# Fitting a nanobody to a GIY-YIG nuclease family protein

The target is a GIY-YIG nuclease family protein from the bacterium *Ruoffia*; the sequence shown may be a single domain of it. The binder is a nanobody, a one-domain antibody fragment that makes contact mostly through three loops, CDR1 to CDR3.

Target: MDKKSRKQLINEYKNRKPEMGIISIKNNSTKERFLDISKSIQADLNSHRFKLKANWHPNHRIQVIWNEHSEADFEFSVIKELEYEDSTVDYTEKLEAILMECLEADHYASRLNKE

Starting nanobody: QVQLQESGGGLVQAGGSLRLSCKASGIILSEAGVTWYRQAPGKERELVALITPDGTTKTVDSVKGRFTISRDNVQNTVYLEMNNLKPEDTAVYYCNAFRRGSDYDYWGQGTQVTVSS

Predicted structure:
């Protein structure tokens, strides 16, 4: 059994790289897709679901369709991942560029967060 | 001029309790969604608890039963009551306020919570 040393485990923890990319919340009935950049994909998707279930999401449109449709009609996903090496670099501009490409490619897509 | 000011952080032993306050000016917290986030060193900021204008509260599973969010409408203040604190609760805690349909949310500066073992 190949066990990691204590130093290896500490280094892996310190070097953890959150997944970054473009998150998507889509309603399959209306075809509406809400997109945002994310520097921590799972944390942001969890936060959005949490706010929608609390009936207090900052995006008015997504909250309206959340309330009018079954939760099963929504798809929470990642549509693009950003590959990166250095977790200390600010990737906001790269992520925004990818988001703009995604918005241009889908007529039903809109920004989840307005900047 | 919206301002959110967190207070009540500090050093506490594991198993102890703290109550954080988020006092607001320039925004009426009873008309906003108010969220507590926390960020530990080297980690992402994560949502901890939310209170809505109608008083609905929610907490994430990792703190459920230990943390309670509440609001005092007279003081225009939201609280996070933290009980049975653990070393993994060590973080800077931030208050965030947002109104439905708003283009903008507001953040406080944060208050440090340190839980020693």
């Amino acid at each position: 059994m190949d066990k990691k040393s204590r130093k290896q485990l500490i280094n892996e923890y310190k070097n953890r790289k959150p997944e970054m990319g473009i998150i998507s919340i889509k309603n399959n009935s209306t075809k509406e897709r809400f997109l945002d950049i994310s520097k921590s994909i799972q944390a942001d998707l969890n936060s959005h679901r949490f706010k929608l279930k609390a009936n207090w999401h900052p995006n008015h449109r997504i909250q309206v369709i959340w309330n009018e449709h079954s939760e099963a009609d929504f798809e929470f996903s990642v549509i693009k991942e950003l590959e990166y090496e250095d977790s200390t670099v600010d990737y906001t501009e790269k992520l925004e560029a990818i988001l703009m490409e995604c918005l241009e490619a889908d007529h039903y897509a809109s920004r989840l967060n307005k900047e | 001029q919206v301002q959110l000011q967190e207070s009540g952080g500090g050093l506490v032993q594991a198993g102890g309790s703290l109550r954080l306050s988020c006092k607001a000016s320039g925004i009426i917290l009873s008309e906003a969604g108010v969220t507590w986030y926390r960020q530990a060193p080297g980690k992402e900021r994560e949502l901890v608890a939310l209170i809505t204008p109608d008083g609905t509260t929610k907490t994430v599973d990792s703190v459920k039963g230990r943390f309670t969010i509440s609001r005092d409408n007279v003081q225009n203040t939201v609280y996070l009551e933290m009980n049975n604190l653990k070393p993994e609760d060590t973080a800077v805690y931030y208050c965030n306020a947002f109104r439905r349909g708003s283009d903008y949310d507001y953040w406080g500066q944060g208050t440090q919570v340190t839980v020693s073992s």

Every structure and every outcome here is computed by a prediction model; nothing has been measured in an assay. Residues are numbered straight along each chain, not by an antibody scheme.

## The site

The nanobody sits on a patch built from target helices and the loops beside them. At its center is the target's W56, flanked by N55 and P58. To one side lies a helical stretch with F50, K51, K53 and A54, where greasy surface and positive charge sit close together. S40 and S47 line another edge, and the tail residues N113, K114 and E115 lie near the nanobody's CDR3.

In the starting model, CDR2 residues L50, T52, P53 and K58 cover the helix and W56. In CDR3, F98 packs against W56 and P58, R100 hydrogen-bonds to N55, and G101 pairs backbone to backbone with P58. Framework residues Y37, E44, L47 and V60 fill in the edge.

Each mutant below is compared with the baseline, the best design so far, and replaces it only if it is predicted to do better.

## T52L and T59S

This mutant changes two CDR2 positions. With T52L and T59S in place, the binder appears to underperform the baseline, which stays as it was. In the baseline, T52 packs against the target's A54 and W56, while T59 only grazes F50. The model finds no reliable pose for the mutant, so there are no new contacts to compare. One possible reason is that leucine is bulkier than threonine in an already occupied spot, but the two mutations can't be separated.

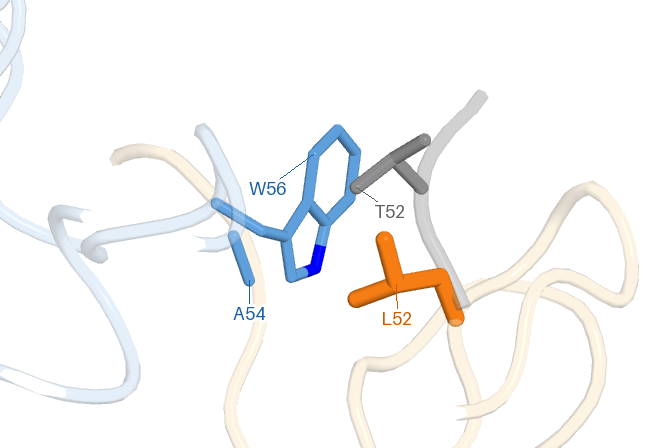
T52L in close-up, with the old side chain in gray, the new one in orange and the target's A54 and W56 in blue. The close-ups each come from a single predicted structure, whose polar contacts are dashed; the text goes by what most predictions agree on, which may be fewer bonds.

## G33N and F98Y

Here a CDR1 glycine becomes asparagine and a CDR3 phenylalanine becomes tyrosine. My guess is that G33N and F98Y together weaken binding by a wide margin, so the baseline is kept. G33 lies lightly against the target's W56. F98 does much more: its ring packs on W56 and P58, and its backbone hydrogen-bonds to W56. The mutant's pose is too uncertain to read. Tyrosine adds a polar hydroxyl to a ring in a largely nonpolar spot, which may hurt, though G33N could be just as responsible.

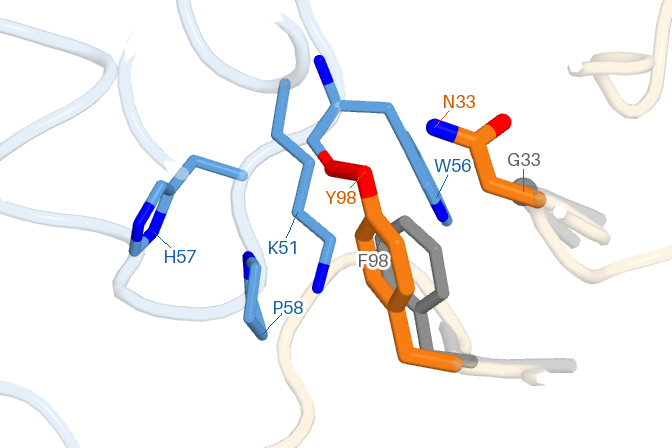
F98Y and G33N in close-up, with the target's K51, W56, H57 and P58.

## P53L and F98Y

F98Y appears again, now beside P53L in CDR2. Once P53L and F98Y are made, the binder will, by prediction, grip the target far more loosely than the baseline does, and the baseline carries on. P53 packs on the target's W56, the same residue F98 leans against, so both mutations touch one small area. Again the model offers no dependable pose. The added hydroxyl at 98 remains a plausible problem, but it has yet to be tested without a partner.

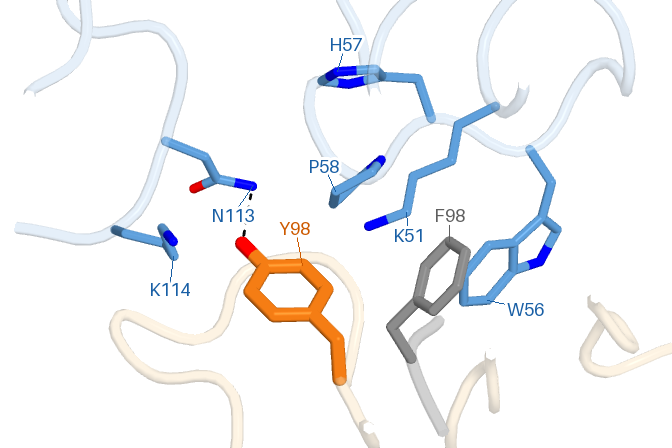
F98Y in close-up, with the target's K51, W56, H57, P58, N113 and K114.

## R99F

This is a single mutation in CDR3. In the R99F variant, predicted recognition of the target is greatly improved over the baseline, and R99F is carried forward. The direct contacts say little about why: R99 only brushes the target's W56, and F99 only brushes P58. Nearby, the binder's D103 gains packing on K114 and a side-chain hydrogen bond to its backbone. My inference is that the site, with several lysines of its own, is better off without another positive charge from the binder.

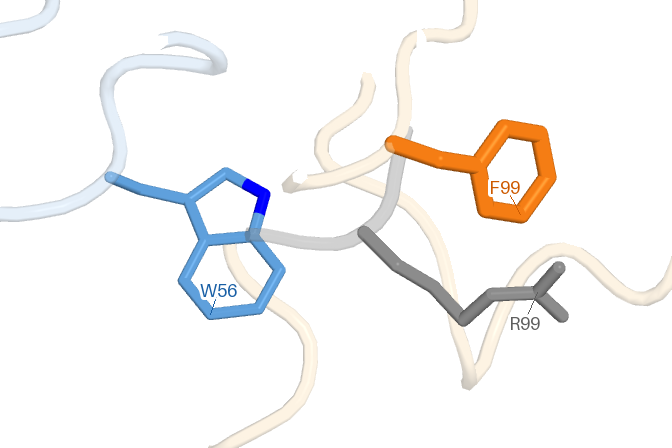
R99F in close-up, with the target's W56.

## K58L and Y104A

Next come K58L in CDR2 and Y104A in CDR3. Here's my read on K58L and Y104A: probably a clear gain in affinity, and the pair joins the baseline. L58 packs on the same three target residues as K58 did: F50, K53 and A54. Leucine plausibly suits them better, being greasy like F50 and A54 and carrying no charge to repel K53. Y104 has no steady contact before or after. The gain comes despite losses elsewhere, including D103's contacts with K114, and it belongs to the pair, since neither mutation is tested alone.

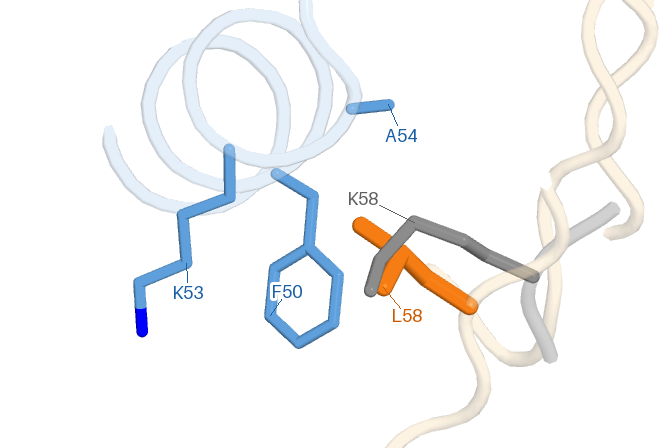
K58L in close-up, with the target's F50, K53 and A54.

## F99L and G101A

Two CDR3 positions change, one of them the recently introduced F99. With F99L and G101A in place, the binder appears to underperform the baseline, so neither is kept. F99 touches the target's W56 and P58 only lightly, but G101 pairs with P58 backbone to backbone. In the mutant both positions lose their contacts and the whole pose shifts, with Y37 trading its hydrogen bond to S47 for one to K51. Even one extra methyl group at 101 may crowd a tight backbone contact, though F99L shares the blame for now.

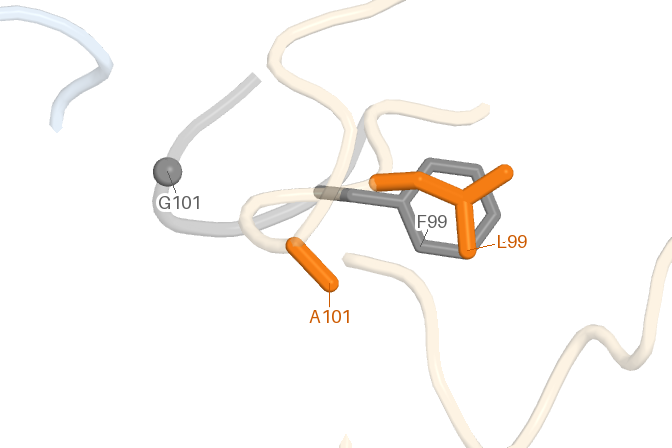
F99L and G101A in close-up, with the old binder laid onto the new pose and no target residue close enough to be drawn.

## F98G

This mutation tests position 98 by itself. My guess is that F98G weakens binding severely, and the baseline stands. In the current model F98 packs on the target's K51, W56 and P58; G98 merely brushes W56. G101's backbone pairing with P58 disappears too, along with Y37's hydrogen bond to S47 and L50's packing on K51. Glycine has no side chain, so the likeliest reading is that removing the ring leaves a hole the neighboring contacts depend on being filled.

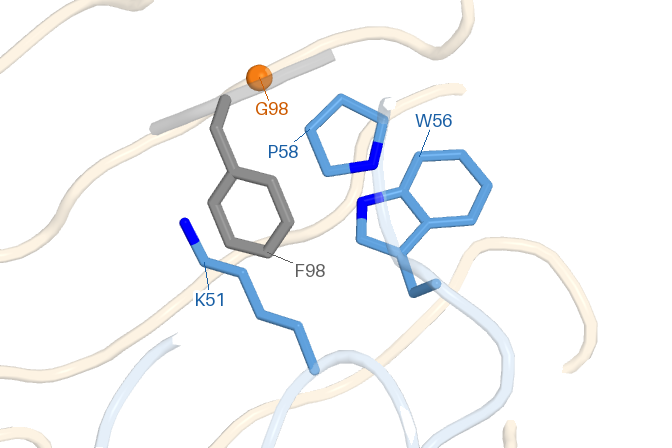
F98G in close-up, with the target's K51, W56 and P58.

## G33I and S102R

Now two small residues give way to large ones, in CDR1 and CDR3. Once G33I and S102R are made, the binder will, by prediction, grip the target much more loosely than the baseline does; the baseline is unchanged. G33 sits lightly against the target's W56, and S102 lightly against P58, N113 and E115. No trustworthy pose emerges for the mutant. Both positions are close to the target and held by small residues, so added bulk may simply not fit, but which of the two matters more is unknown.

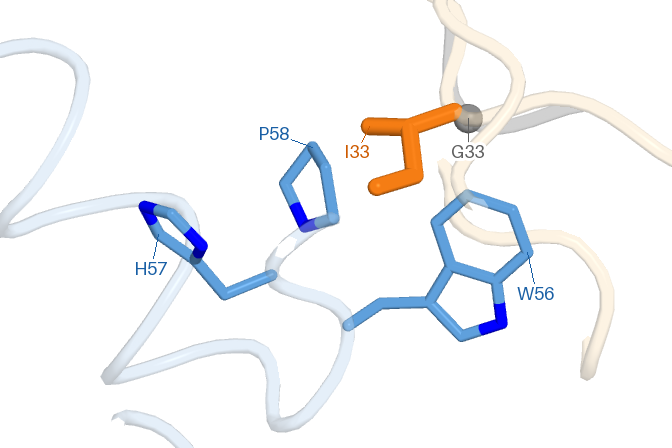
G33I in close-up, laid onto the earlier design's pose, with the target's W56, H57 and P58.

## T56H and R100T

This mutant pairs a CDR2 mutation with one in CDR3. In the T56H and R100T variant, predicted recognition of the target is far poorer than in the baseline, which is retained. H56 still packs on the target's A54, as T56 did. The clearer change is at 100: arginine's side-chain hydrogen bond to the backbone of N55 is gone, while T100 packs on W56 and P58. New hydrogen bonds from E44 and D103 don't make up for it. Threonine is probably too short to replace arginine here, with T56H a possible contributor.

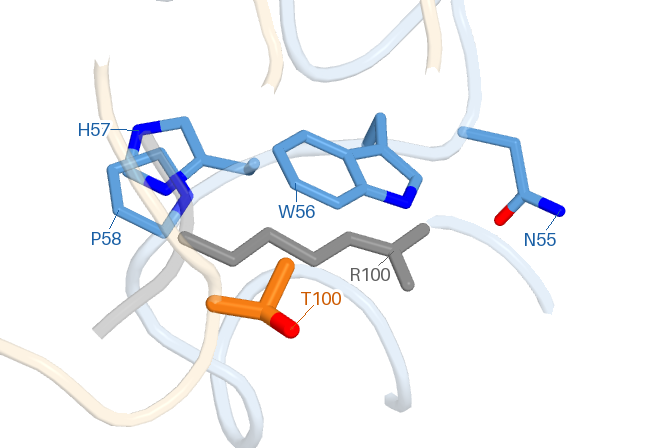
R100T in close-up, with the target's N55, W56, H57 and P58.

## T57I and D103S

The next pair is T57I in CDR2 and D103S in CDR3. Here's my read on T57I and D103S: probably a clear gain in affinity, and both enter the baseline. Position 57 has no steady contact with the target either way. At 103, aspartate packs on the target's N113, whereas serine hydrogen-bonds to the backbone of K114 and packs on E115. Removing a negative charge beside the target's own glutamate is a sensible explanation, though T57I can't be ruled out as a contributor. E44 also gains a hydrogen bond to the backbone of A43.

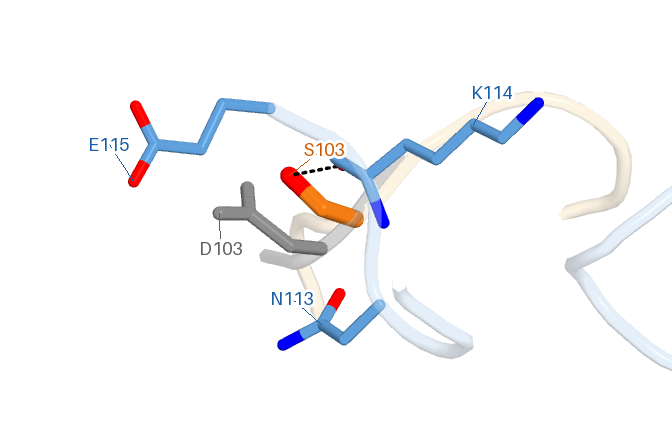
D103S in close-up, with the target's N113, K114 and E115.

## L50M and L58Y

Both mutations fall in CDR2, on the side facing the target's helix. With L50M and L58Y in place, the binder appears to underperform the baseline, and neither is adopted. Locally the mutant looks richer: M50 packs on F50 as well as K51, and Y58 keeps L58's contacts while adding a hydrogen bond to the backbone of K53. The cost shows up at the binder's E44, which loses its hydrogen bonds to S40 and A43 and ends up near E19, another negative charge. That repulsion may outweigh the local gains.

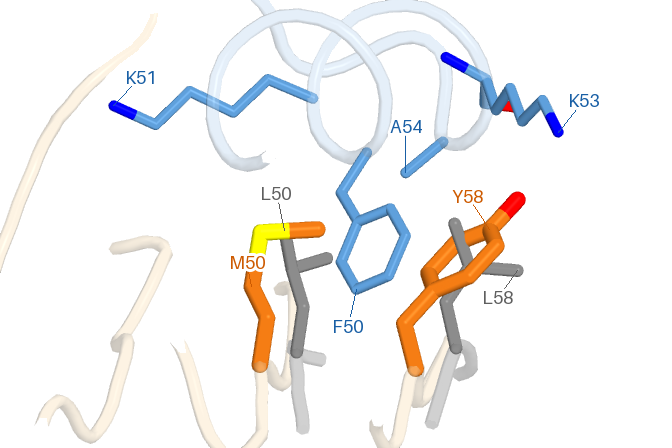
L58Y and L50M in close-up, with the target's F50, K51, K53 and A54.

## R100G and S102R

Position 100 changes again, this time to glycine, alongside a second try of S102R. My guess is that R100G and S102R together weaken binding drastically, so the baseline holds. R100's hydrogen bond to the backbone of N55 and its packing on W56 both vanish, leaving G100 with a faint touch on W56 and P58. R102 lies near P58 much as S102 did. Losing the whole arginine side chain is the simplest explanation, but the added positive charge at 102 may also count.

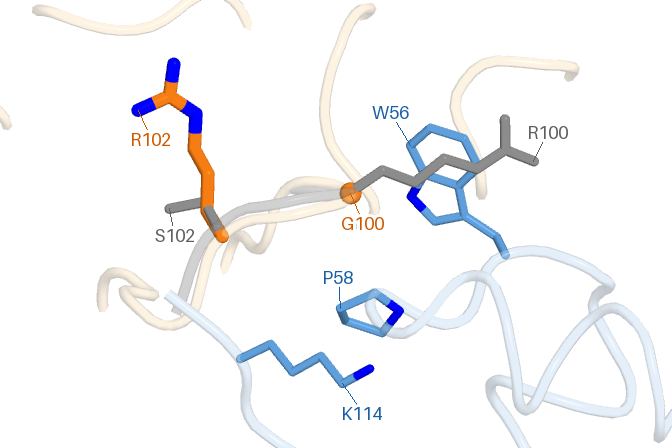
R100G and S102R in close-up, with the old binder laid onto the new pose and the target's W56, P58 and K114.

## T56G and L58Y

L58Y returns, now with T56G. Once T56G and L58Y are made, the binder will, by prediction, grip the target far more loosely than the baseline does, and the baseline remains. T56 packs on the target's A54; G56 touches nothing steadily. Y58 now just skims K53, where L58 covers F50, K53 and A54. Glycine removes a side chain and loosens the loop, which may be why tyrosine sits less well here than it did beside L50M.

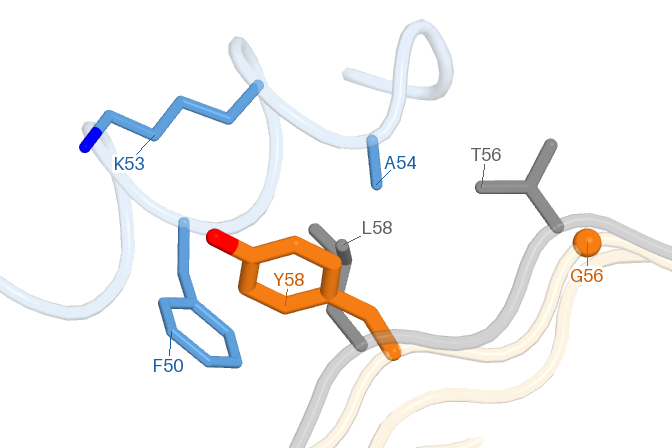
L58Y and T56G in close-up, with the target's F50, K53 and A54.

## E31N and A104D

These mutations sit in CDR1 and CDR3. In the E31N and A104D variant, predicted recognition of the target is about equal to that of the baseline, which is left as it is. N31 grazes the target's W56 just as E31 does, and position 104 has no steady contact with either residue. With so little contact at stake, a flat result is unsurprising.

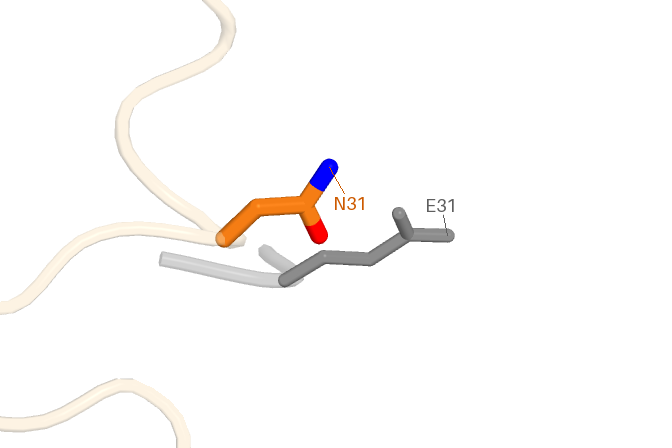
E31N in close-up, with no target residue close enough to be drawn.

## T52V and F99L

Two positions seen before get new tests: T52V in CDR2 and F99L in CDR3. Here's my read on T52V and F99L: probably no real difference, and the baseline keeps its place. V52 packs on the target's W56 as T52 does, which fits two side chains of similar size. L99 brushes W56 and P58 just as F99 does. R100 loses its hydrogen bond to the backbone of N55, and the contacts don't explain why that costs nothing. The result also hints that G101A did more of the harm when it was paired with F99L.

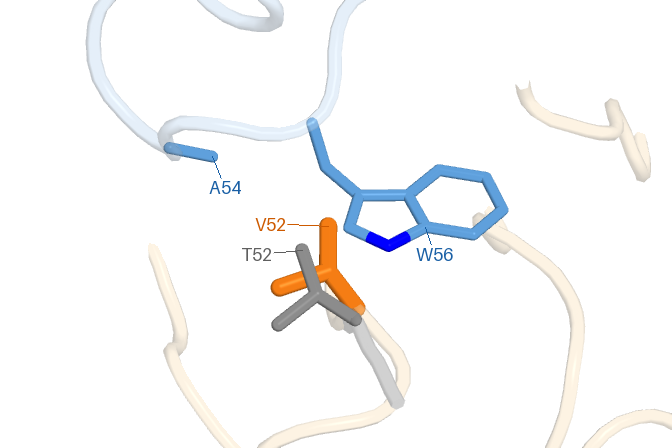
T52V in close-up, with the target's A54 and W56.

## L58F and F98W

This mutant enlarges two greasy side chains, one in CDR2 and one in CDR3. With L58F and F98W in place, the binder appears to fall well short of the baseline, so both are dropped. Each new residue keeps its predecessor's contacts: F58 with the target's F50, K53 and A54, and W98 with K51, W56 and P58. The losses are elsewhere, in E44's hydrogen bonds to S40 and A43 and L50's packing on K51. Perhaps the larger rings push the binder slightly out of place.

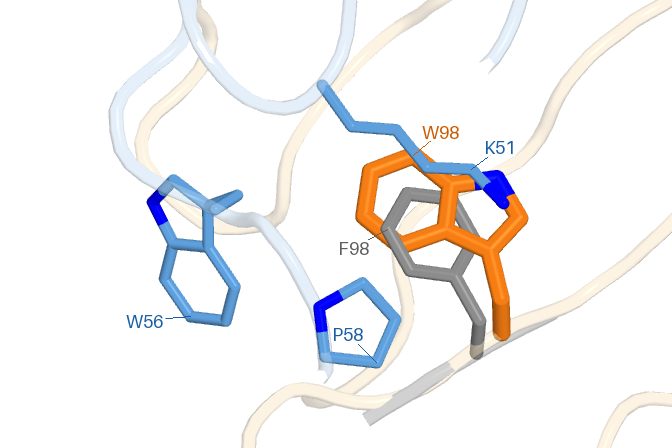
F98W in close-up, with the target's K51, W56 and P58.

## P53Q and T59S

Both mutations are in CDR2, and T59S has been seen before. My guess is that P53Q and T59S together weaken binding, and the baseline is not replaced. Q53 still packs on the target's W56, and S59 still grazes F50, so the contact pattern barely explains the drop. Glutamine is more flexible and more polar than proline, which may make it a poorer partner for an aromatic ring, but T59S may share in the loss.

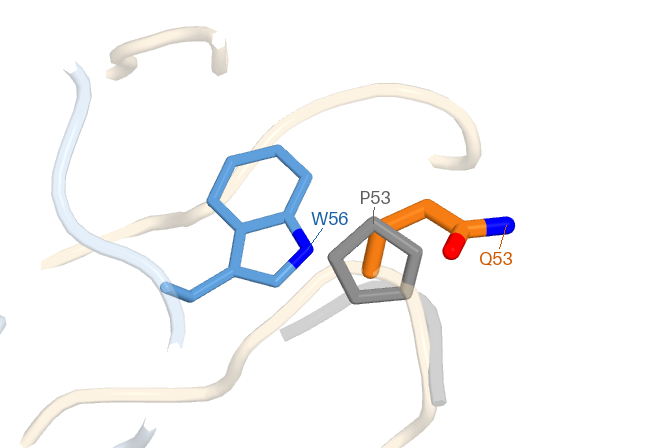
P53Q in close-up, with the target's W56.

## The best design

The best design overall is the baseline that T57I and D103S completed. It carries five mutations from the start: T57I, K58L, R99F, D103S and Y104A. It is predicted to bind far better than the starting nanobody, through an interface the model is confident in.

Final nanobody: QVQLQESGGGLVQAGGSLRLSCKASGIILSEAGVTWYRQAPGKERELVALITPDGTILTVDSVKGRFTISRDNVQNTVYLEMNNLKPEDTAVYYCNAFFRGSSADYWGQGTQVTVSS

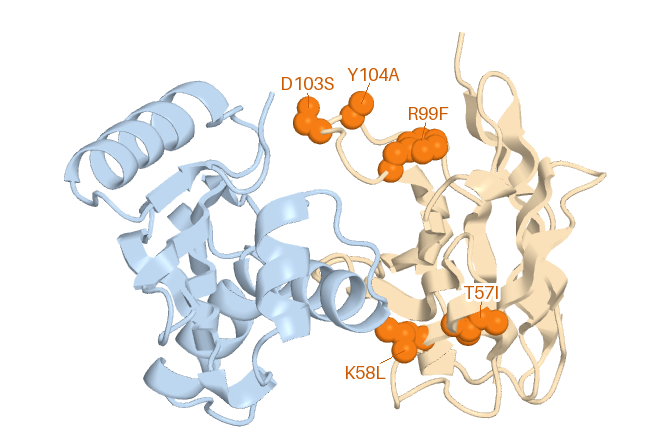
The whole final complex, with the target in pale blue, the binder in pale orange and the side chains that differ from the start as orange spheres.

## What this target wants from a binder

The predictions favor building around the target's W56. Position 98 of the binder matters most clearly: it wants phenylalanine. Glycine alone is predicted to be very costly, and mutants with tyrosine or tryptophan there also fall far behind, though always with a partner mutation. Beside it, arginine at 100 looks worth keeping, since both mutants that replace it do badly. Its hydrogen bond to N55 can't be the whole story, because one mutant loses that bond at no apparent cost. Proline at 53 is the safer choice, on evidence clouded by partner mutations.

Over the target's F50, K53 and A54, position 58 favors leucine: medium-sized, greasy and uncharged. Tyrosine and phenylalanine there appear only in weaker mutants. Position 52 seems to tolerate valine as well as threonine.

Near the target's tail, a small neutral serine at 103 looks better than aspartate. Glycine at 101 and small residues at 33 and 102 are best left alone, although each was changed only alongside something else. At 99, losing the arginine is the clearest single gain, and leucine seems to serve about as well as phenylalanine.

What to avoid, then, is extra positive charge near the target's lysines, negative charge near its E115 and E19, and bulk where the binder lies close. It also pays to watch E44 at the edge: several weaker mutants keep their local contacts but lose its hydrogen bonds.